User: The target is a stress responsive protein from Chloroflexota: MIQHIVLFRLNESVDDLLVSDLMANFEALPAAIPEIEHLEVARDIVGRPVSCHFGLVSRFADREALQRYQAHPVHVAAFERTKAHLDHMLVLDYELEA
The starting nanobody, numbered sequentially along its chain, is: QVQLQESGGGLEQPGGSLRLSCATSGVDFDIISMGWYRQAPGKQRELVATFYSGGTTKYADFVEGRFTISRDNAKNTVYLQMNGLRPEDTAVYYCHAQVRYPSGGRTGFYWGQGTQVTVSS

The predicted pose of the binder on its target:
Amino acid sequence: MIQHIVLFRLNESVDDLLVSDLMANFEALPAAIPEIEHLEVARDIVGRPVSCHFGLVSRFADREALQRYQAHPVHVAAFERTKAHLDHMLVLDYELEA
Amino acid sequence: QVQLQESGGGLEQPGGSLRLSCATSGVDFDIISMGWYRQAPGKQRELVATFYSGGTTKYADFVEGRFTISRDNAKNTVYLQMNGLRPEDTAVYYCHAQVRYPSGGRTGFYWGQGTQVTVSS
């Protein structure tokens, strides 16, 4: 089982409605992408200088499932919409014991 | 954390019927959607049906009107009525739920342990 964590920091002109719209694109992924074993989509609630705007916590059976997820057209579309407003992102992938 | 418990699987003849149920348990959350996936041996999991909190339902094309998803508002339970069963419906059926937690707008997607449905050829 692979844990896949992504933190999105967006451009400073981004408002709360846009953040909600971008999050909704990722919230829709489990309906289209069977490789998703688990998905949480969460907004940052503190807003420090080092904070991201929102993030994803997801799980996949193995590296091949993660690769199919990342290449899936629905994921690509959701990521491209966020990328248009992205300052930077951080990614963490690690193995979970079953 | 949200926990999902499936029941109602079993062995059936072609053309027969089964009713699957899925109950949710856990602390303080709102259900956005609940539904069913299935996985046959050697195949990927595929979406079967979803019930959304607003009452909208969606079905995979292969359902062809044979299955009906419904929700019991009083029990936080979703059902899948499976009619006209075929051998190709043989799979493990997994309940799924997407929920929203009260603080922070966090959402989570979860599934249950699965229930076996077998339709004899």
């Amino acid at each position: 089982m692979i844990q896949h964590i992504v933190l999105f920091r967006l451009n400073e002109s981004v408002d709360d409605l846009l953040v909600s719209d971008l999050m909704a694109n990722f919230e829709a992924l489990p309906a289209a992408i069977p490789e998703i074993e688990h998905l949480e989509v969460a907004r940052d609630i503190v807003g420090r200088p080092v904070s991201c705007h929102f993030g994803l916590v997801s799980r996949f059976a193995d590296r091949e499932a993660l690769q199919r997820y990342q290449a899936h057209p629905v994921h690509v579309a959701a990521f491209e919409r966020t990328k248009a407003h992205l300052d930077h992102m951080l990614v963490l992938d690690y193995e979970l014991e079953a | 954390q949200v926990q999902l418990q499936e029941s109602g699987g079993g062995l059936e003849q072609p053309g027969g019927s089964l009713r699957l149920s899925c109950a949710t348990s856990g602390v303080d959350f709102d259900i956005i959607s609940m539904g069913w996936y299935r996985q046959a041996p050697g195949k990927q999991r595929e979406l079967v049906a979803t019930f959304y909190s607003g009452g909208t339902t969606k079905y995979a094309d292969f359902v062809e009107g044979r299955f009906t998803i419904s929700r019991d508002n009083a029990k936080n339970t979703v059902y899948l009525q499976m009619n006209g069963l075929r051998p190709e419906d043989t799979a493990v059926y997994y309940c799924h739920a997407q929920v929203r937690y009260p603080s922070g707008g966090r959402t989570g997607f979860y599934w249950g342990q699965g229930t076996q449905v077998t339709v004899s050829s």
Which site are we discussing?

Reply: A target surface running from a helix bearing E27, P30 and A31, through a loop containing P34, into the strand from E37 to R43. All structures and binding outcomes here are computed, with none measured. The starting design has no reliable predicted placement on the target.

User: After G104→E + R106→V + F109→I in CDR3, does the binder attach better?

Reply: No, it is predicted to attach less well. The loop gains an acid, loses a positive charge and gives up an aromatic ring. Neither design docks convincingly, so contacts cannot explain the drop.

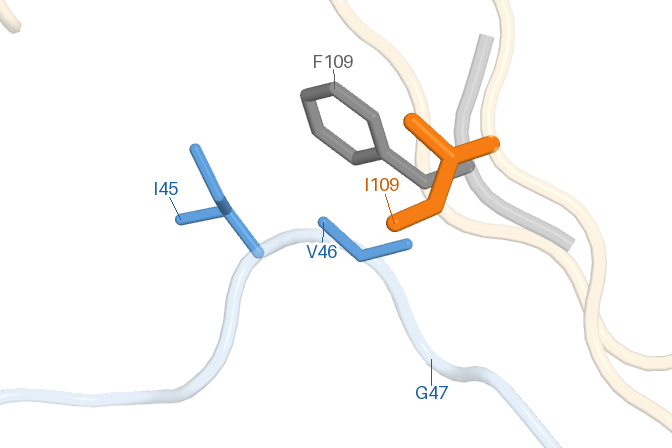
F109→I near target I45, V46 and G47, with the old binder overlaid on the new pose; old side chains are gray, new ones orange and target residues blue. Each close-up shows one of several predicted models, with close polar atoms joined by dashes; a bond that most other predictions lack is treated as absent in the text.

User: True or false: Q98→F + T107→G binds less tightly than the parent, the best design so far.

Reply: True, in the prediction. One CDR3 position becomes aromatic and another loses its side chain, but the placement stays uncertain and neither mutation can be singled out.

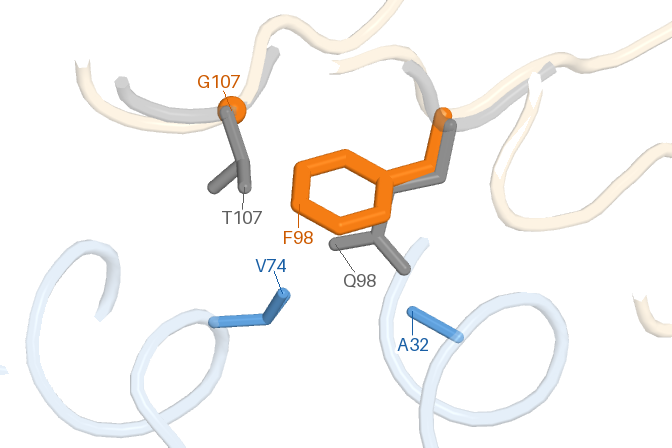
Q98→F + T107→G near target A32 and V74, with the old binder overlaid on the new pose.

User: Which way does G104→W shift affinity?

Reply: Downward; predicted affinity drops. A bulky ring replacing glycine could restrict CDR3, though there is no dependable pose to check that against.

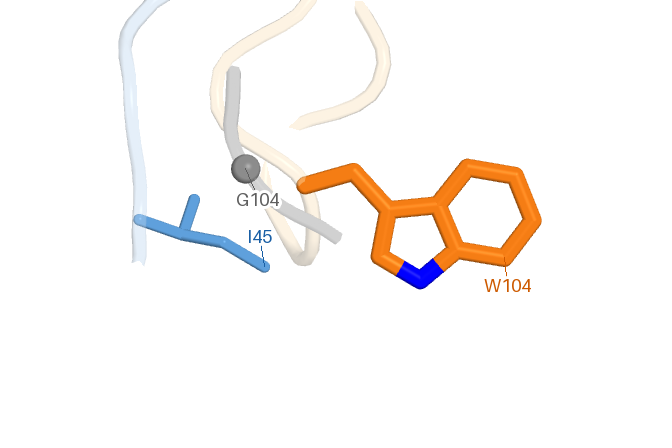
G104→W near target I45.

User: Is R106→L likely to strengthen binding?

Reply: No, it probably weakens it. This CDR3 mutation trades a positive charge for a hydrophobic side chain. The charge may matter, but no trustworthy contacts show why.

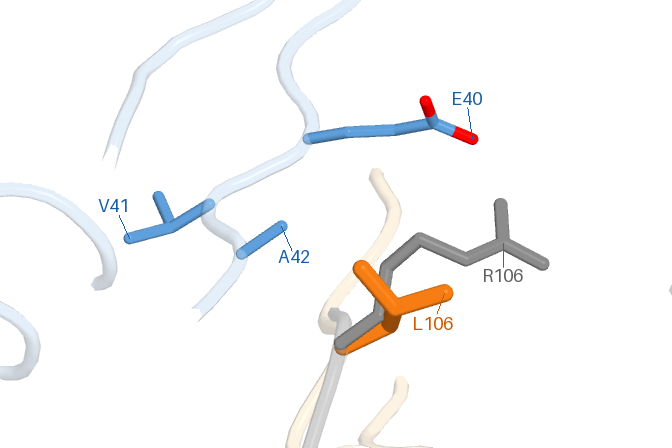
R106→L near target E40, V41 and A42.

User: Tell me whether F109→Q gains or loses affinity.

Reply: It is predicted to lose affinity. A polar amide replaces the CDR3 ring, and the binder still finds no settled position. The starting design remains the parent.

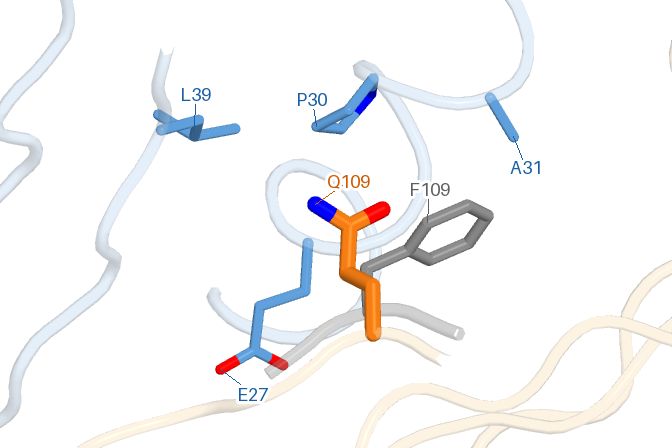
F109→Q near target E27, P30, A31 and L39, with the old binder overlaid on the new pose.

User: Does the binder attach better after T107→S?

Reply: Yes, it is predicted to attach better, and a credible pose appears. Binder S107 rests against target E27 and hydrogen-bonds to it, while its backbone pairs with target V41. Serine keeps threonine's hydroxyl without the methyl, which may let CDR3 fit between helix and strand. This design becomes the parent.

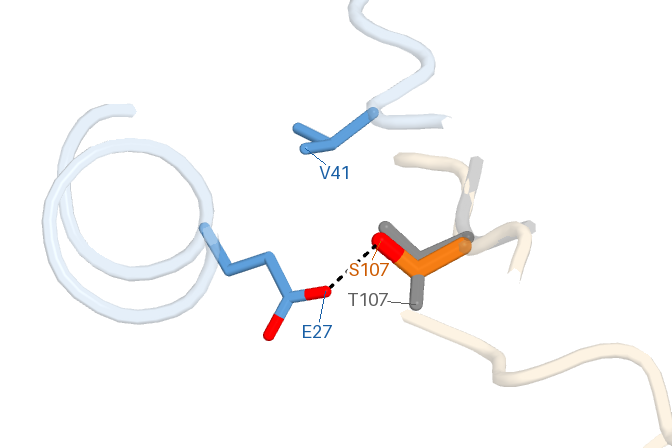
T107→S beside target E27 and V41.

User: True or false: R100→K + S107→T + F109→S binds less tightly than the parent.

Reply: True; predicted binding is far weaker, and the pose is no longer reliable. In the parent, binder R100 forms a salt bridge with target E27, S107 holds E27 and V41, and F109 covers target P30 and L39. Three anchors change together, so the blame cannot be divided, although the return of threonine fits the earlier result.

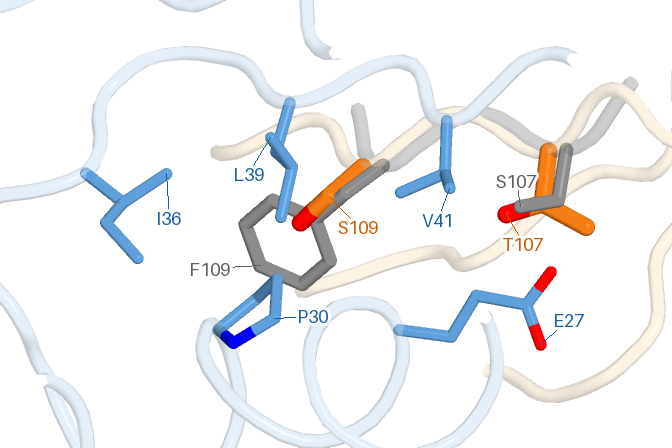
S107→T + F109→S near target E27, P30, L39 and V41.

User: Predict the direction in which Q98→H moves affinity.

Reply: Sharply downward, by the prediction. Binder Q98 lies against target E27, and with histidine there the docking becomes uncertain. A rigid ring may fit this spot less readily than a flexible chain.

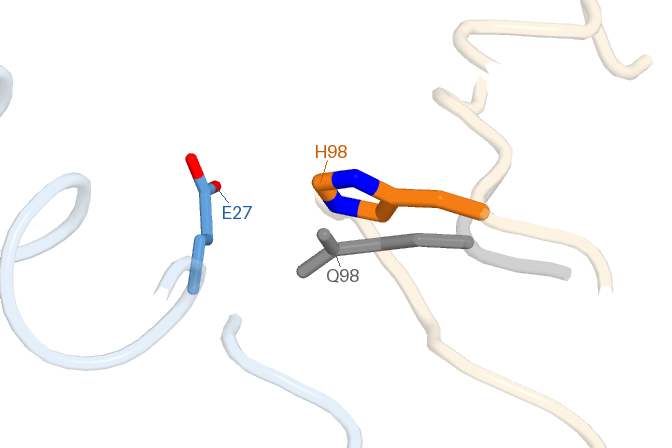
Q98→H near target E27.

User: Is F109→L likely to tighten binding?

Reply: Yes, the predicted gain is large. Leucine keeps the contacts with target P30 and L39 and the backbone pairing with L39, and now leans on H38, though a backbone hydrogen bond to H38 goes. Elsewhere, binder I32 reaches target E27, binder Y37 moves its hydrogen bonding from the backbone of target A31 to A32 and I33, and binder W111 lets go of target I36 and E37. The smaller hydrophobic side chain seems to let the interface reseat. This is the new parent.

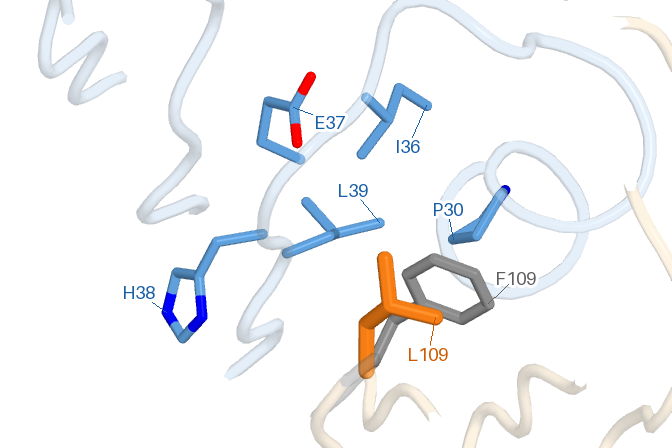
F109→L beside target P30, H38 and L39.

User: Does G105→L + R106→G + L109→W gain or lose affinity?

Reply: It loses a great deal of predicted affinity, and no convincing pose remains. In the parent, binder G105 pairs backbones with target R43, R106 forms a salt bridge with target E40, and L109 sits against target P30, H38 and L39. Losing the charge or crowding that patch could each be costly; this design does not separate them.

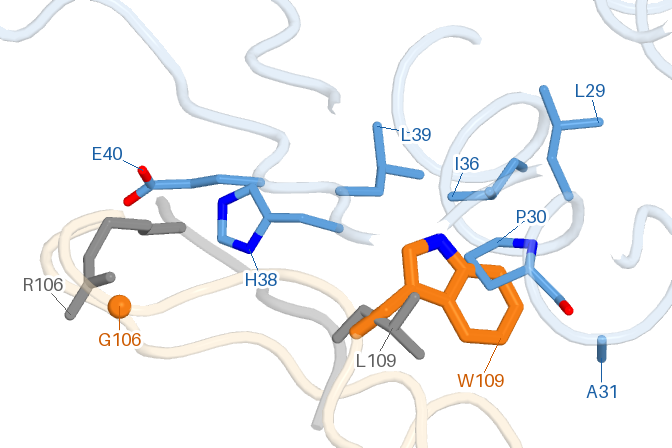
R106→G + L109→W near target P30, H38, L39 and E40, with the variant overlaid on the earlier pose.

User: Would the binder attach better with D28→G + Y52→F + G108→A?

Reply: Yes, it is expected to attach better. Binder position 28 in CDR1 has no steady contact either way, and 108 in CDR3 only grazes target L39 and E40. In CDR2, Y52 touches target A28 and A31, whereas F52 touches only A31. Binder Y37 and T50 also lose hydrogen bonds to the target backbone, so the contacts do not explain the gain. All three mutations carry forward.

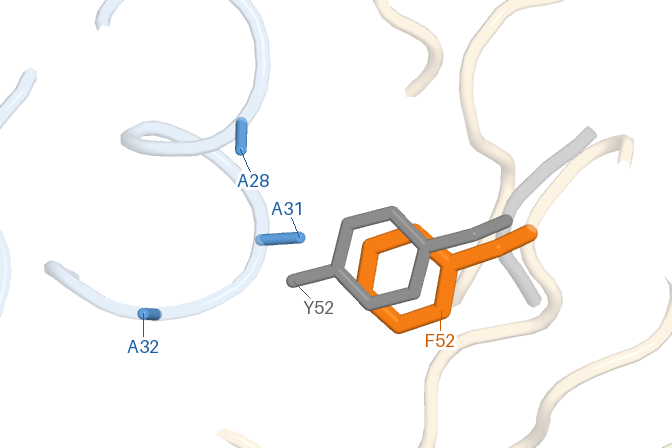
Y52→F beside target A28, A31 and A32.

User: True or false: G105→Q + L109→N binds less tightly than the parent.

Reply: True, and by a wide predicted margin. Binder Q105 keeps the backbone pairing with target R43 and adds contact with target I45. N109 still touches target P30 and H38, but a different hydrogen bond to the L39 backbone replaces the pairing between main chains. Binder I32, R45 and T50 lose contacts, while Y37, H96 and Q98 gain some. A polar amide may suit the surface around P30 poorly, though Q105 could contribute too.

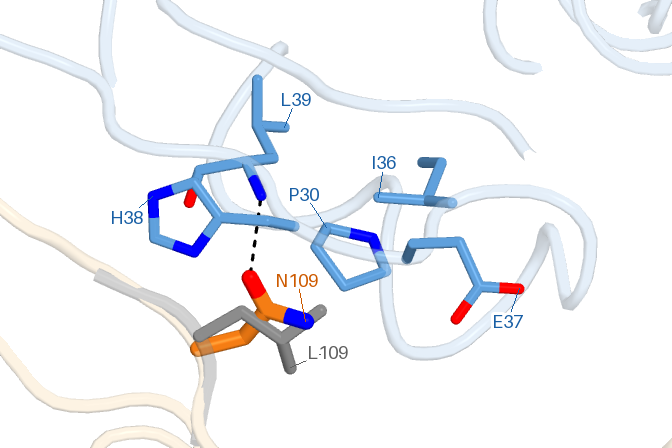
L109→N beside target P30, H38 and L39.

User: In which direction does G54→D shift affinity?

Reply: Neither; predicted affinity is about the same. This CDR2 position makes no lasting contact as glycine or aspartate, so the new charge presumably faces solvent. The parent stays.

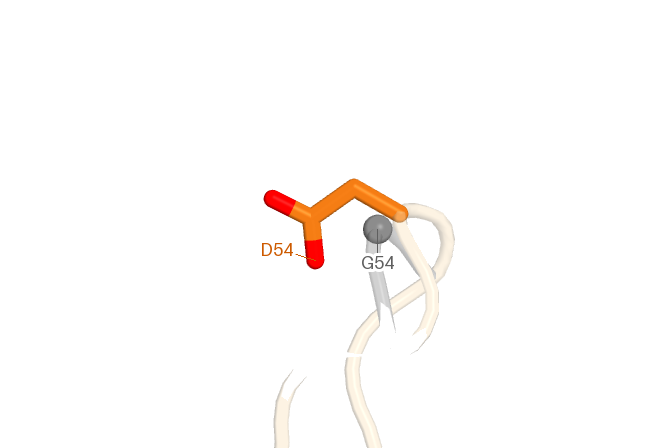
G54→D, with no target residue near enough to draw.

User: Is I32→V + L109→I likely to strengthen binding?

Reply: No, it probably weakens it greatly. In CDR1, the shorter V32 loses isoleucine's contact with target E27. I109 retains target P30, H38 and the L39 backbone pairing, and also presses on L39. Binder Q98 and A108 gain contacts, but binder R45 loses its hydrogen bond to target P34, and T50 and H96 leave target A31. Either the lost reach or isoleucine's branching near the backbone may unsettle the fit against the helix.

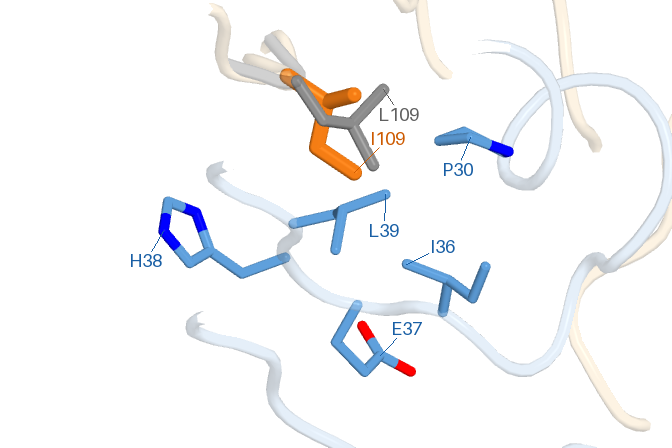
L109→I beside target P30, H38 and L39.

User: Tell me whether Q98→M + P102→L gains or loses affinity.

Reply: It gains predicted affinity. Binder Q98 touches only target E27, while M98 also reaches P30 and L39. Methionine is flexible like glutamine but nonpolar, which plausibly suits that patch. Position 102 has no steady contact before or after, although removing proline could alter CDR3, so the credit is not isolated. Both mutations enter the parent.

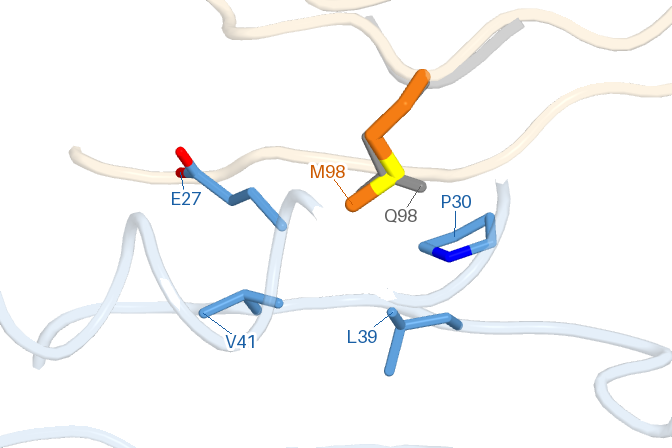
Q98→M beside target E27, P30 and L39.

User: After G104→A + G105→K + R106→K, does the binder attach better?

Reply: No, it is predicted to attach less well. Binder A104 loses glycine's faint contact with target R43 and I45. K105 keeps the backbone pairing but puts a positive charge against target R43. K106 touches target A42 and lacks arginine's salt bridge to E40. Repulsion and the missing bridge are both plausible causes.

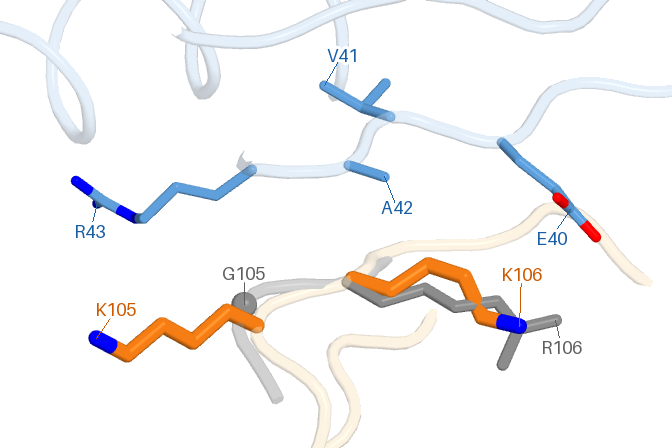
G105→K + R106→K beside target E40, A42 and R43.

User: Which design is best overall?

Reply: The one carrying D28→G + Y52→F + Q98→M + P102→L + T107→S + G108→A + F109→L. It has a confidently modelled interface and is predicted to bind far better than the start: QVQLQESGGGLEQPGGSLRLSCATSGVGFDIISMGWYRQAPGKQRELVATFFSGGTTKYADFVEGRFTISRDNAKNTVYLQMNGLRPEDTAVYYCHAMVRYLSGGRSALYWGQGTQVTVSS

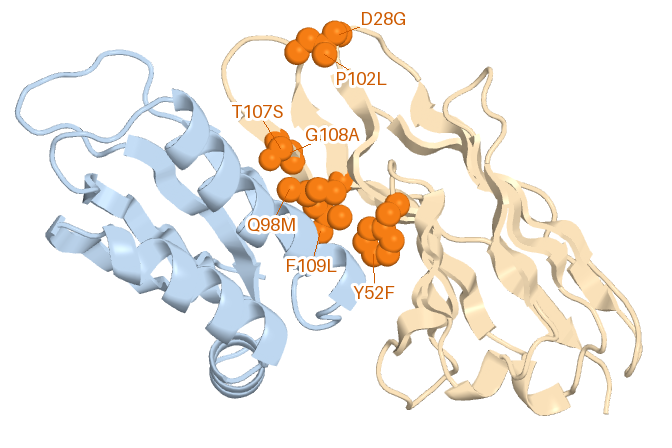
The whole final complex, with the target pale blue, the binder pale orange and side chains that differ from the start as orange spheres.

User: What does this target want from a binder?

Reply: The predictions favor a CDR3 that lies along the target strand, with binder G105, S107 and L109 pairing backbones with target R43, V41 and L39. The clearest side-chain preferences, each shown by a single mutation, are a small hydroxyl, serine, at 107 and leucine over phenylalanine at 109. A flexible, nonpolar methionine at 98 appears to suit the patch around target P30 and L39, and binder arginines 100 and 106 meet the acids E27 and E40.

Around that core, binder I32 touches target E27, and T50 and F52 cover target A31. From the framework, Y37 and R45 hold target P30, P34 and E37, and W111 hydrogen-bonds to the E37 backbone.

The predictions argue against histidine at binder 98 and threonine at 107. With less certainty, since these mostly come in combinations, they also disfavor polar, very bulky or beta-branched residues at 109, shortening I32, replacing either arginine, and enlarging G104 or G105, particularly with a positive charge beside target R43.